The starting design is a 94-residue minibinder set against the bacterial iron transport protein FeoA, pairing one of its strands with a strand of the target.

Target sequence: MNLLTAPINTPLKIIKVKMEGIQERQLSNMGFVTESEIMIISESSGNLIVNVKDCRVAIGKEIAQKIVVRTK

Starting binder sequence: SLPPKDVLILLAGPPGPGMIERSVAMYRLMKKLAEKAKSEEELMKLAEEELKNEKDEGFKEFFKFAAKFMFKTGEYKKVSVEEYEKLLRELFGN

Here is the predicted structure of the unmutated complex.
Amino acid sequence: MNLLTAPINTPLKIIKVKMEGIQERQLSNMGFVTESEIMIISESSGNLIVNVKDCRVAIGKEIAQKIVVRTK
Amino acid sequence: SLPPKDVLILLAGPPGPGMIERSVAMYRLMKKLAEKAKSEEELMKLAEEELKNEKDEGFKEFFKFAAKFMFKTGEYKKVSVEEYEKLLRELFGN
């Protein structure tokens, strides 16, 4: 499921990030990579605040829809 | 390489060229408004006025959402704009 549809406050695992090149590399530095754990802390209108790699990150709908996750 | 837990990393717009600059600009504006606001409601009003000419409704919603979170946690009081930029460049400069 993409991250926009994932349950809040639920441990998730990243399956795939649908980005390439520089975009993929920049997100990778924050821990947006396959097998990383991610949790949605807050959500509003497709905007998310997530916890990944002990960082709190605010992302918009365009980024969130490109992150494929599953429940742990 | 990890930022302090009480700092919200803003990924403004698509990753790639200009991302750091947009995020820093957004943090600067959020911090300015948060320092003026006496309540969350006032913060939202200040944000609406500041962004009145912005055509991208998605950006406006993102800004308000992130600003509200930052206001509640007090993060804007702990990190200067310069420190925030340095942190982002360390994270995304590779």

Binder Ile9 and Leu11 form backbone hydrogen bonds with the target strand at Arg56 and Ala58. On one side, binder Phe62, Phe65 and Phe69 reach from the third helix onto the target's sheet, around Asn47 and Ile49. On the other, binder Pro15, Gly16, Met19, Leu91 and Phe92 meet the target helix that carries Gln23, Gln26 and Met30. All structures here are computed, and every binding outcome is a prediction drawn from a modelled interface, with nothing measured.

## Design 1

What does L2K+L11T+F92N do to the starting design?

Predicted affinity holds about level. Binder Thr11 keeps the strand pairing and adds a hydrogen bond to the backbone of target Ala58, but trades contact with Val57 and Ile59 for Met30. Binder Asn92 leaves target Gln26 and Met30 to hydrogen-bond with Asn29, while position 2 stays free. New polar bonds may offset lost packing. The starting design is retained.

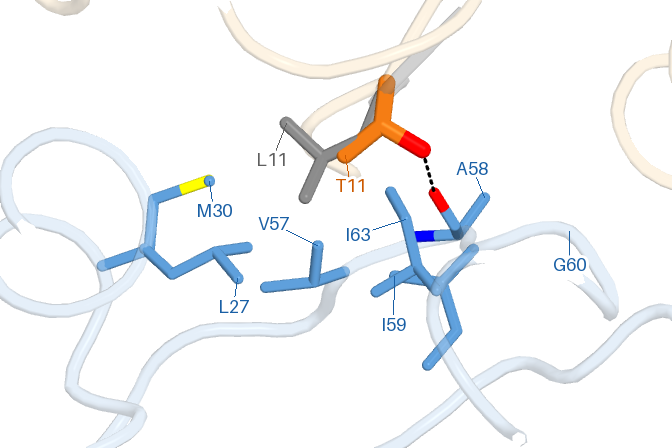
L11T near target Met30, Val57, Ala58 and Ile63, with the old side chain gray, the new one orange and target residues blue. Each close-up shows one of several predicted models, with close polar atoms joined by dashes; the discussion ignores those that don't recur across predictions.

## Design 2

How does the starting design respond to L8I+F69M?

Its predicted affinity falls, so neither mutation is kept. Binder Leu8 lies against target Ile49, Arg56, Val57 and Ala58, whereas Ile8 reaches only Ala58. Binder Met69 keeps target Ile49 but loses Arg56, and binder Leu11 loses target Ile63. Thinner packing is a likely cause, though this design cannot separate the two mutations.

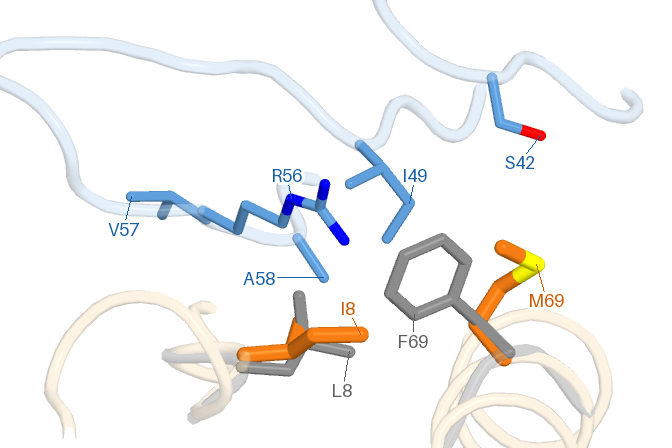
L8I+F69M with target Ile49, Arg56, Val57 and Ala58.

## Design 3

What follows from K5H+F65T+L91I?

Modelled affinity falls, and the set is dropped. Binder His5 gains contact with target Asp54, and binder Ile91 adds packing against target Asn29. However, the binder's Phe65 ring spans target Ser42 to Ser44 and Asn47 to Ile49, while the small threonine reaches just Asn47 and Ile49. That loss plausibly outweighs the gains.

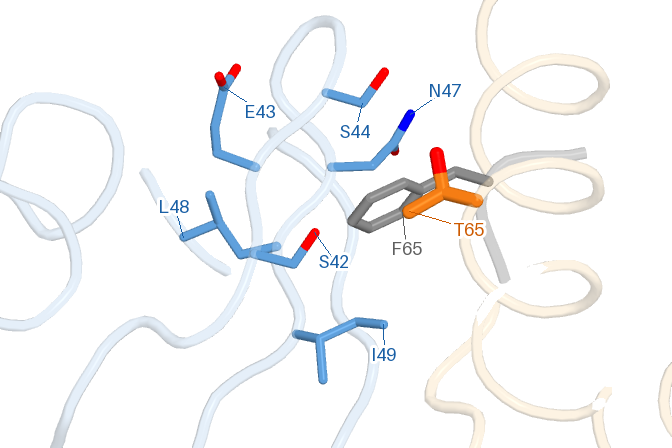
F65T beside target Ser42 to Ser44 and Asn47 to Ile49.

## Design 4

How does G16N+F62N+F65M fare?

Predicted affinity falls steeply, and the starting design stays. The mutations replace a loop glycine bonded through its backbone to target Gln26, along with two rings that cover the target's sheet. This binder cannot be placed reliably on the target, so its new contacts are unknown.

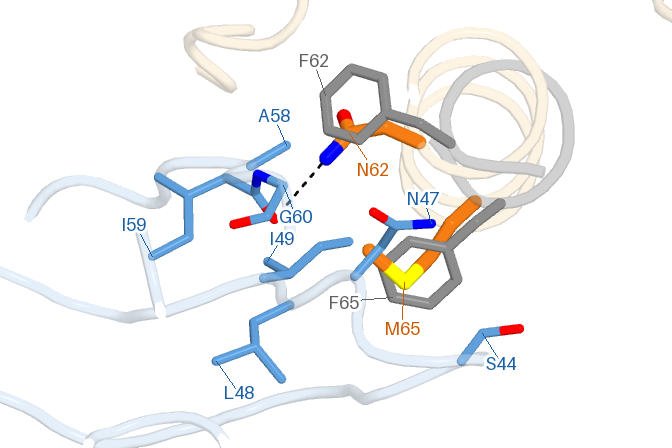
F62N+F65M with target Asn47, Ile49, Ala58 and Gly60.

## Design 5

Does L2P+D6F+F59N shift predicted affinity?

It scarcely moves, and the mutations are left behind. Binder positions 2 and 59 have no lasting contact before or after, and Phe6 gives up only the aspartate's faint brush with target Arg56. These sites seem too peripheral to matter much.

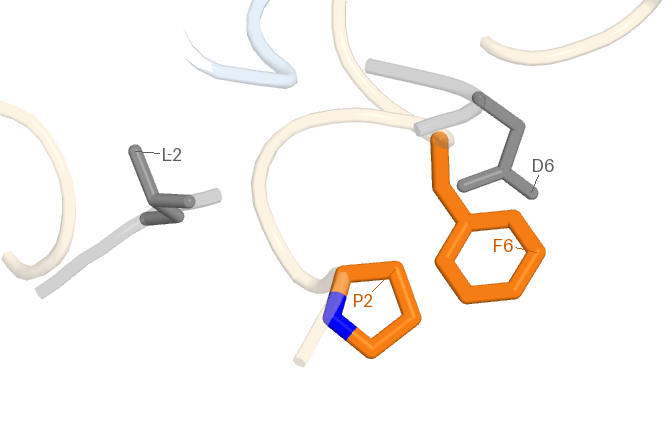
L2P+D6F, with the old binder overlaid on the new pose and no target residue near enough to draw.

## Design 6

What is the effect of D6L+F62Y?

Computed affinity is about the same, so the pair is not adopted. Binder Tyr62 keeps the ring's contacts with target Asn47, Ala58, Ile59 and Gly60 and adds a hydrogen bond to the Ala58 backbone. The backbone of binder Leu6 bonds to target Arg56. Perhaps balancing this, binder Phe69 and Leu91 lose their packing against target Arg56 and Met30, respectively.

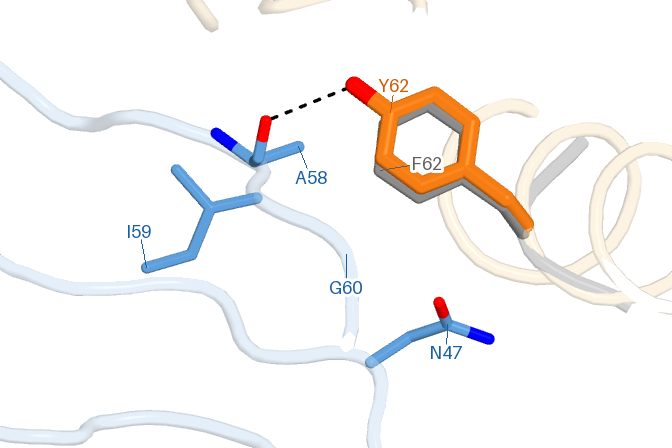
F62Y among target Asn47, Ala58, Ile59 and Gly60.

## Design 7

Where does L2Y+F62A+E75R leave the binder?

Predicted affinity is little changed, and the starting design remains the best design so far. Binder Ala62 only grazes target Asn47, binder Arg75 rests against the like-charged target Arg56, and Tyr2 stays out of the interface. New contacts from binder Pro4 to target Cys55 and binder Phe69 to target Ile41 may compensate, but the contacts do not fully explain why the ring is spared so easily.

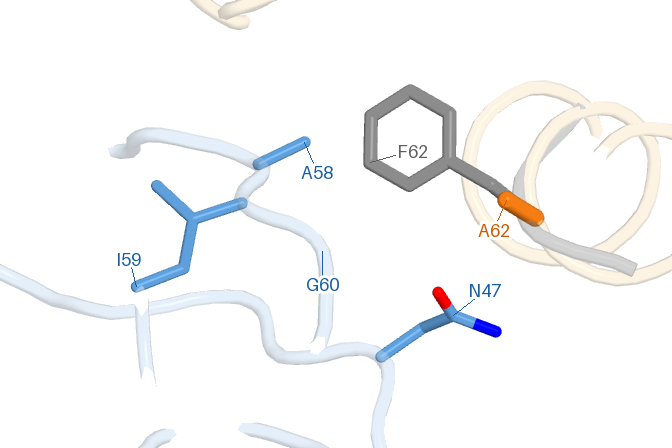
F62A with target Asn47, Ala58, Ile59 and Gly60.

## Design 8

What happens with N94Y, at the binder's C terminus?

Modelled affinity stays put. Neither side chain makes sustained contact with the target, so the ring apparently has nothing to act on. It is not kept.

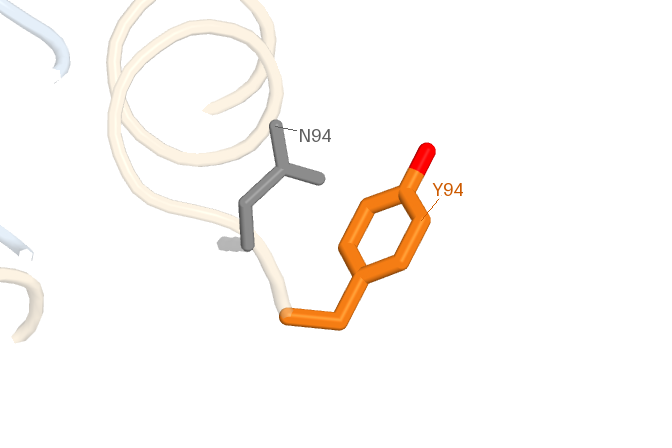
N94Y, with the old binder overlaid on the new pose and no target residue within drawing range.

## Design 9

How does A12P, just after the binder's pairing strand, perform?

Predicted affinity rises, making this the best design so far. Pro12 itself only skims target Gly60, but binder Leu11 gains a backbone hydrogen bond to that glycine while losing contact with Ile59. Binder Pro14 now meets target Met19 and Glu62, as binder Pro15 leaves target Met19 and Ile63. Proline restricts the backbone and may shape the loop to extend the strand pairing.

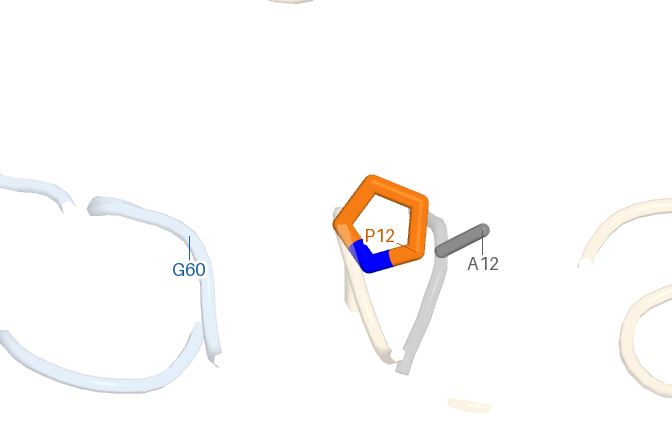
A12P next to target Gly60.

## Design 10

With A12P in place, what does P4S+E75S+L87Y bring?

It brings a rise in predicted affinity, and all three mutations carry forward. Binder Ser4 lightly touches target Arg56, binder Tyr87 brushes target Asp54 and Cys55, and a salt bridge from binder Glu75 to target Arg56 disappears. The benefit may be indirect, since binder Pro17, Phe69 and Leu91 gain contacts with target Ile22, Ser42 and Cys55, respectively. No single mutation can be credited.

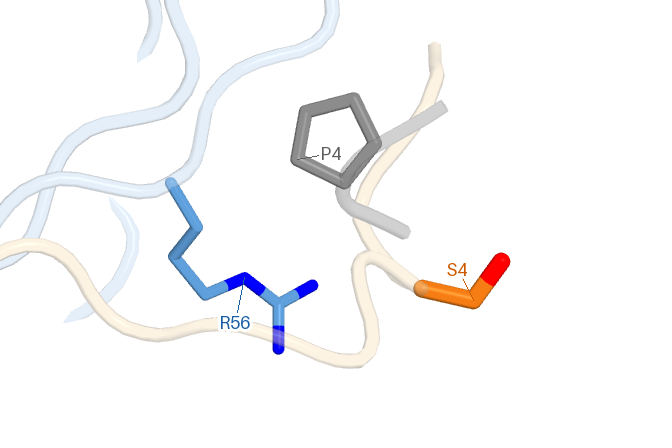
P4S near target Arg56, with the old binder overlaid on the new pose.

## Design 11

What does F69Y do on the third helix?

Expected affinity is essentially unchanged, and Phe69 stays. The tyrosine keeps target Ile49 and Arg56 and hydrogen-bonds to the arginine, but loses Ile41 and Ser42. The exchange looks roughly even.

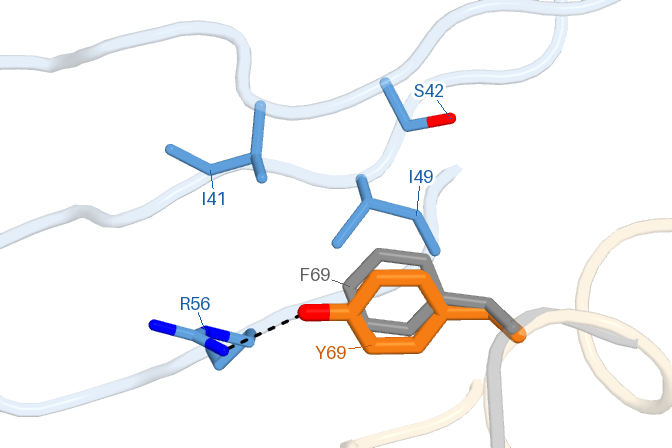
F69Y with target Ile41, Ser42, Ile49 and Arg56.

## Design 12

How does L8I fare as the only mutation to the best design so far?

Predicted affinity rises, and Ile8 is kept. Contacts do not explain this: the isoleucine retains target Arg56 but loses Ile49, Val57 and Ala58, and binder Phe69 parts from that arginine. Design 2 paired this mutation with F69M on a different background, so its fall was a poor guide to L8I alone.

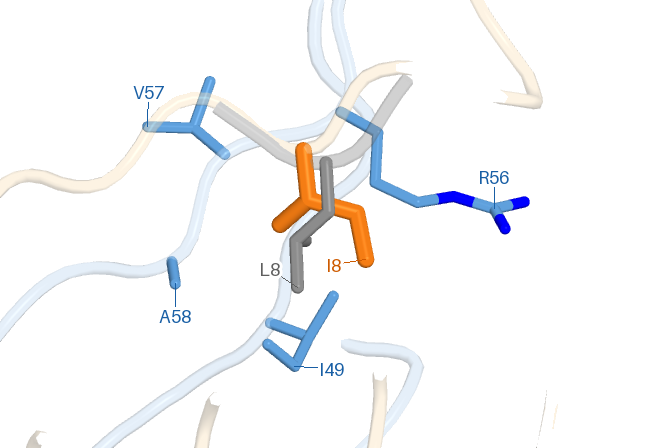
L8I beside target Ile49, Arg56, Val57 and Ala58.

## Design 13

What comes of F62N by itself?

A large fall in predicted affinity rules it out. Binder Asn62 still meets target Asn47 and Ala58 and bonds to the Ile59 backbone, but no longer covers Ile59 and Gly60. Binder Leu11 also loses its bond to target Gly60 and its contact with Ile63. Since tyrosine and alanine were tolerated in earlier combinations, the trouble may be a polar amide disturbing the strand pairing, more than size alone.

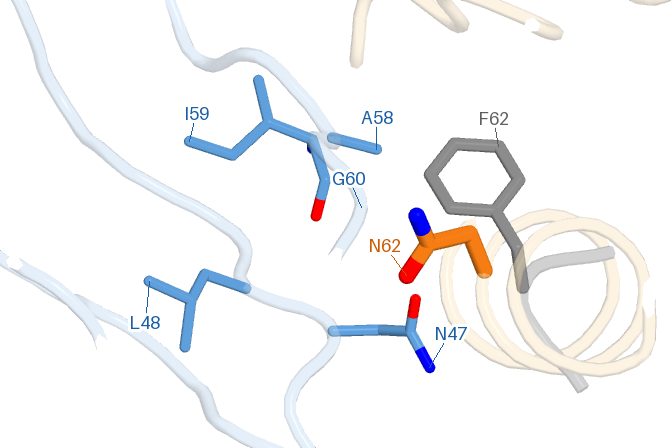
F62N among target Asn47, Ala58, Ile59 and Gly60.

## Design 14

What results from I8L+F62N+F65N?

Computed affinity falls sharply, and the set is discarded. Binder Leu8 recovers its broader contacts, but Asn62 hardly reaches the target, and Asn65 holds only target Ser44 and Asn47, bonding to the latter's backbone. Binder Leu11 again loses its bond to target Gly60. Small amides seem poor substitutes for the two broad rings.

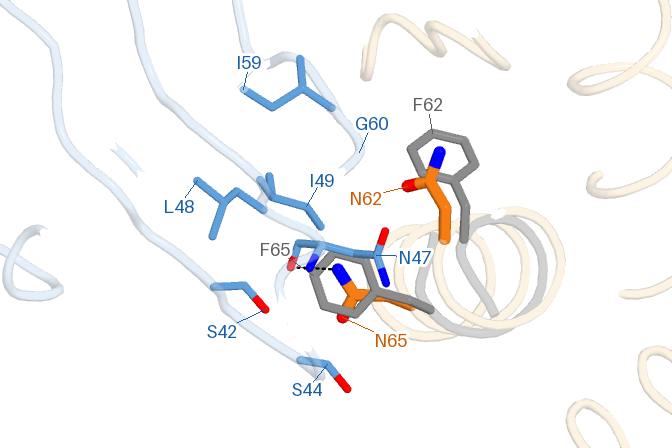
F62N+F65N with target Ser44, Asn47, Ile49 and Gly60.

## Design 15

How does L91T, on the fourth helix, affect the design?

Predicted affinity falls, so Leu91 remains. The leucine rests against target Cys55, whereas threonine merely grazes Asn29. Binder Ile9 and Leu11 also lose target Cys55 and Ile63, respectively. A larger nonpolar side chain may help seat this part of the interface.

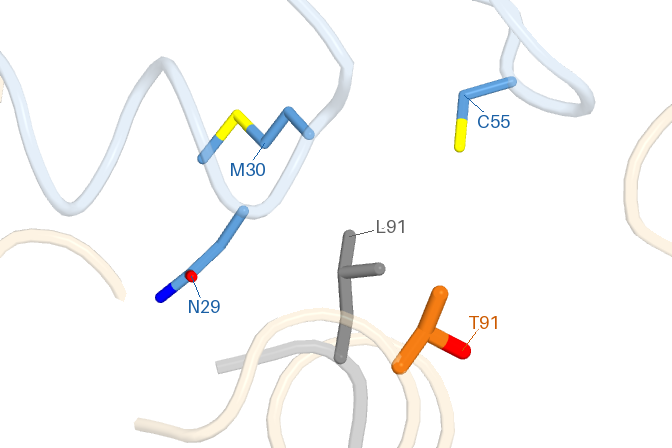
L91T near target Asn29, Met30 and Cys55.

## Design 16

What is the outcome of G16H+A66M?

Modelled affinity falls a long way, and both are dropped. Binder His16 loses the glycine's backbone bond to target Gln26, and neighbouring Pro17 leaves target Ile22. Binder Met66 adds contact with target Ile49 and Ala58, where alanine made almost none. The loop may need glycine's flexibility, or methionine may crowd the sheet; neither is tested alone.

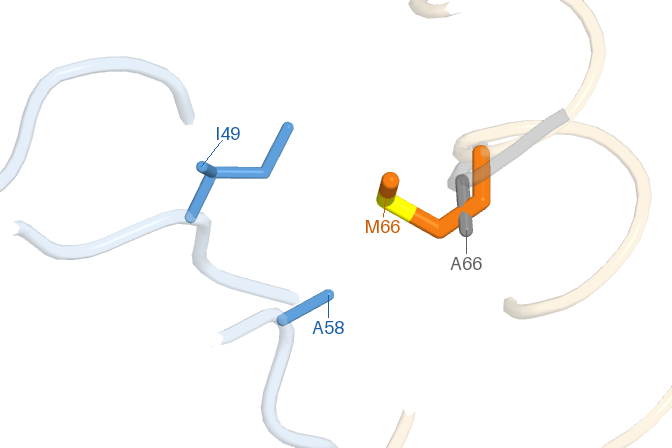
A66M with target Ile49 and Ala58.

## Design 17

What does F65M do on its own?

Predicted affinity falls heavily, and Phe65 is retained. Methionine reaches target Ser44 and Asn47 to Ile49 but misses Ser42 and Glu43, while binder Leu11 loses target Ile63. Threonine and asparagine also covered less here, which suggests that a broad, flat ring is needed to span both target strands.

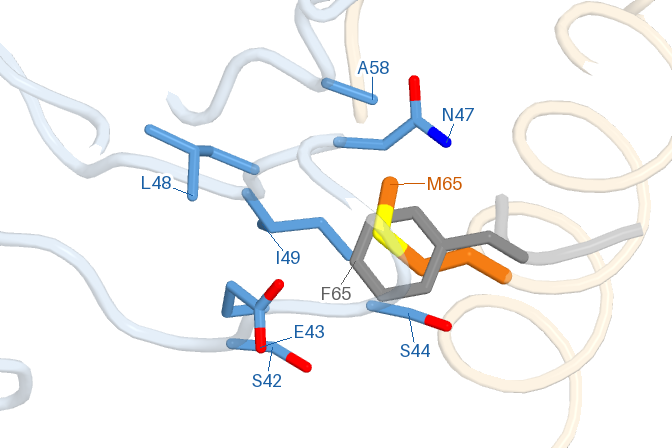
F65M beside target Ser42 to Ser44 and Asn47 to Ile49.

## Design 18

How does P3S+G13H compare with the best design so far?

Predicted affinity rises, and both mutations are kept. Binder His13 hydrogen-bonds to target Glu62, which glycine only brushed, and binder Leu11 and Pro14 gain target Ile59 and Ile63, respectively. Position 3 makes no stable contact either way. The new bond is a plausible contributor, although the two mutations are not separated.

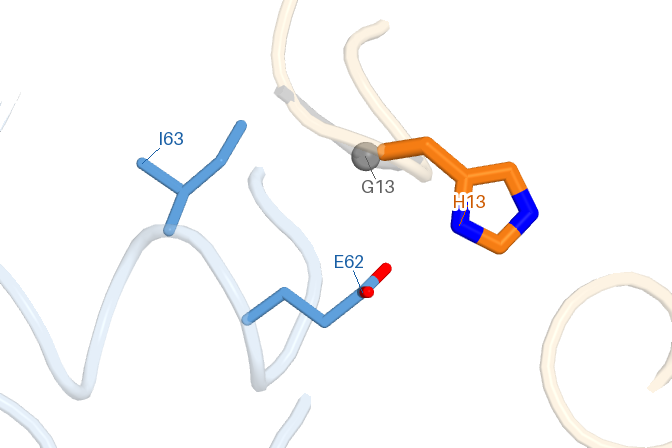
G13H with target Glu62 and Ile63.

## The best design overall

Design 18 is the best overall, with predicted affinity far above the start and a confidently modelled interface. It carries P3S+P4S+L8I+A12P+G13H+E75S+L87Y.

Final binder sequence: SLSSKDVIILLPHPPGPGMIERSVAMYRLMKKLAEKAKSEEELMKLAEEELKNEKDEGFKEFFKFAAKFMFKTGSYKKVSVEEYEKYLRELFGN

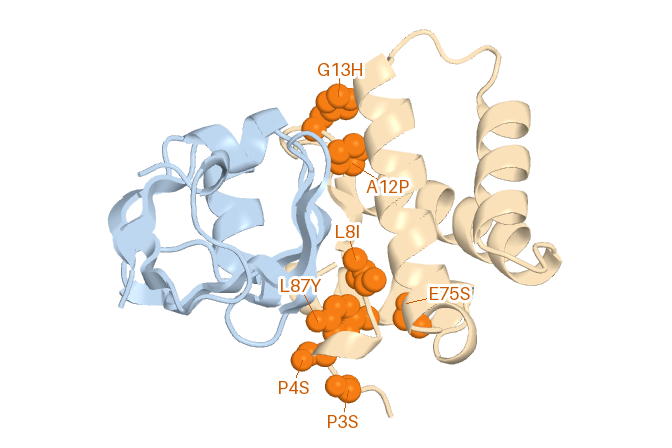
The whole final complex, with the target pale blue, the binder pale orange and side chains that differ from the start as orange spheres.

## What FeoA wants from a binder

The predictions favor a binder strand paired with target Arg56, Ala58 and Gly60, with nonpolar Ile9 and Leu11 covering target Met30, Val57 and Ile63; threonine at 11 is tolerated in combination. In the following loop they favor proline at 12, and the best design has a hydrogen-bonding histidine at 13 facing target Glu62 and glycine at 16 beside target Gln26. Isoleucine is preferred at binder position 8 in the later background, for reasons the contacts leave open.

Over the target's sheet, the predictions favor phenylalanine at binder position 65 and accept phenylalanine or tyrosine at 62 and 69. Near target Cys55, they prefer leucine to threonine at binder position 91. They argue against asparagine at 62, smaller or non-aromatic side chains at 65, and G16H+A66M together. At the ring positions, an added hydrogen bond does not appear to repay the loss of broad packing.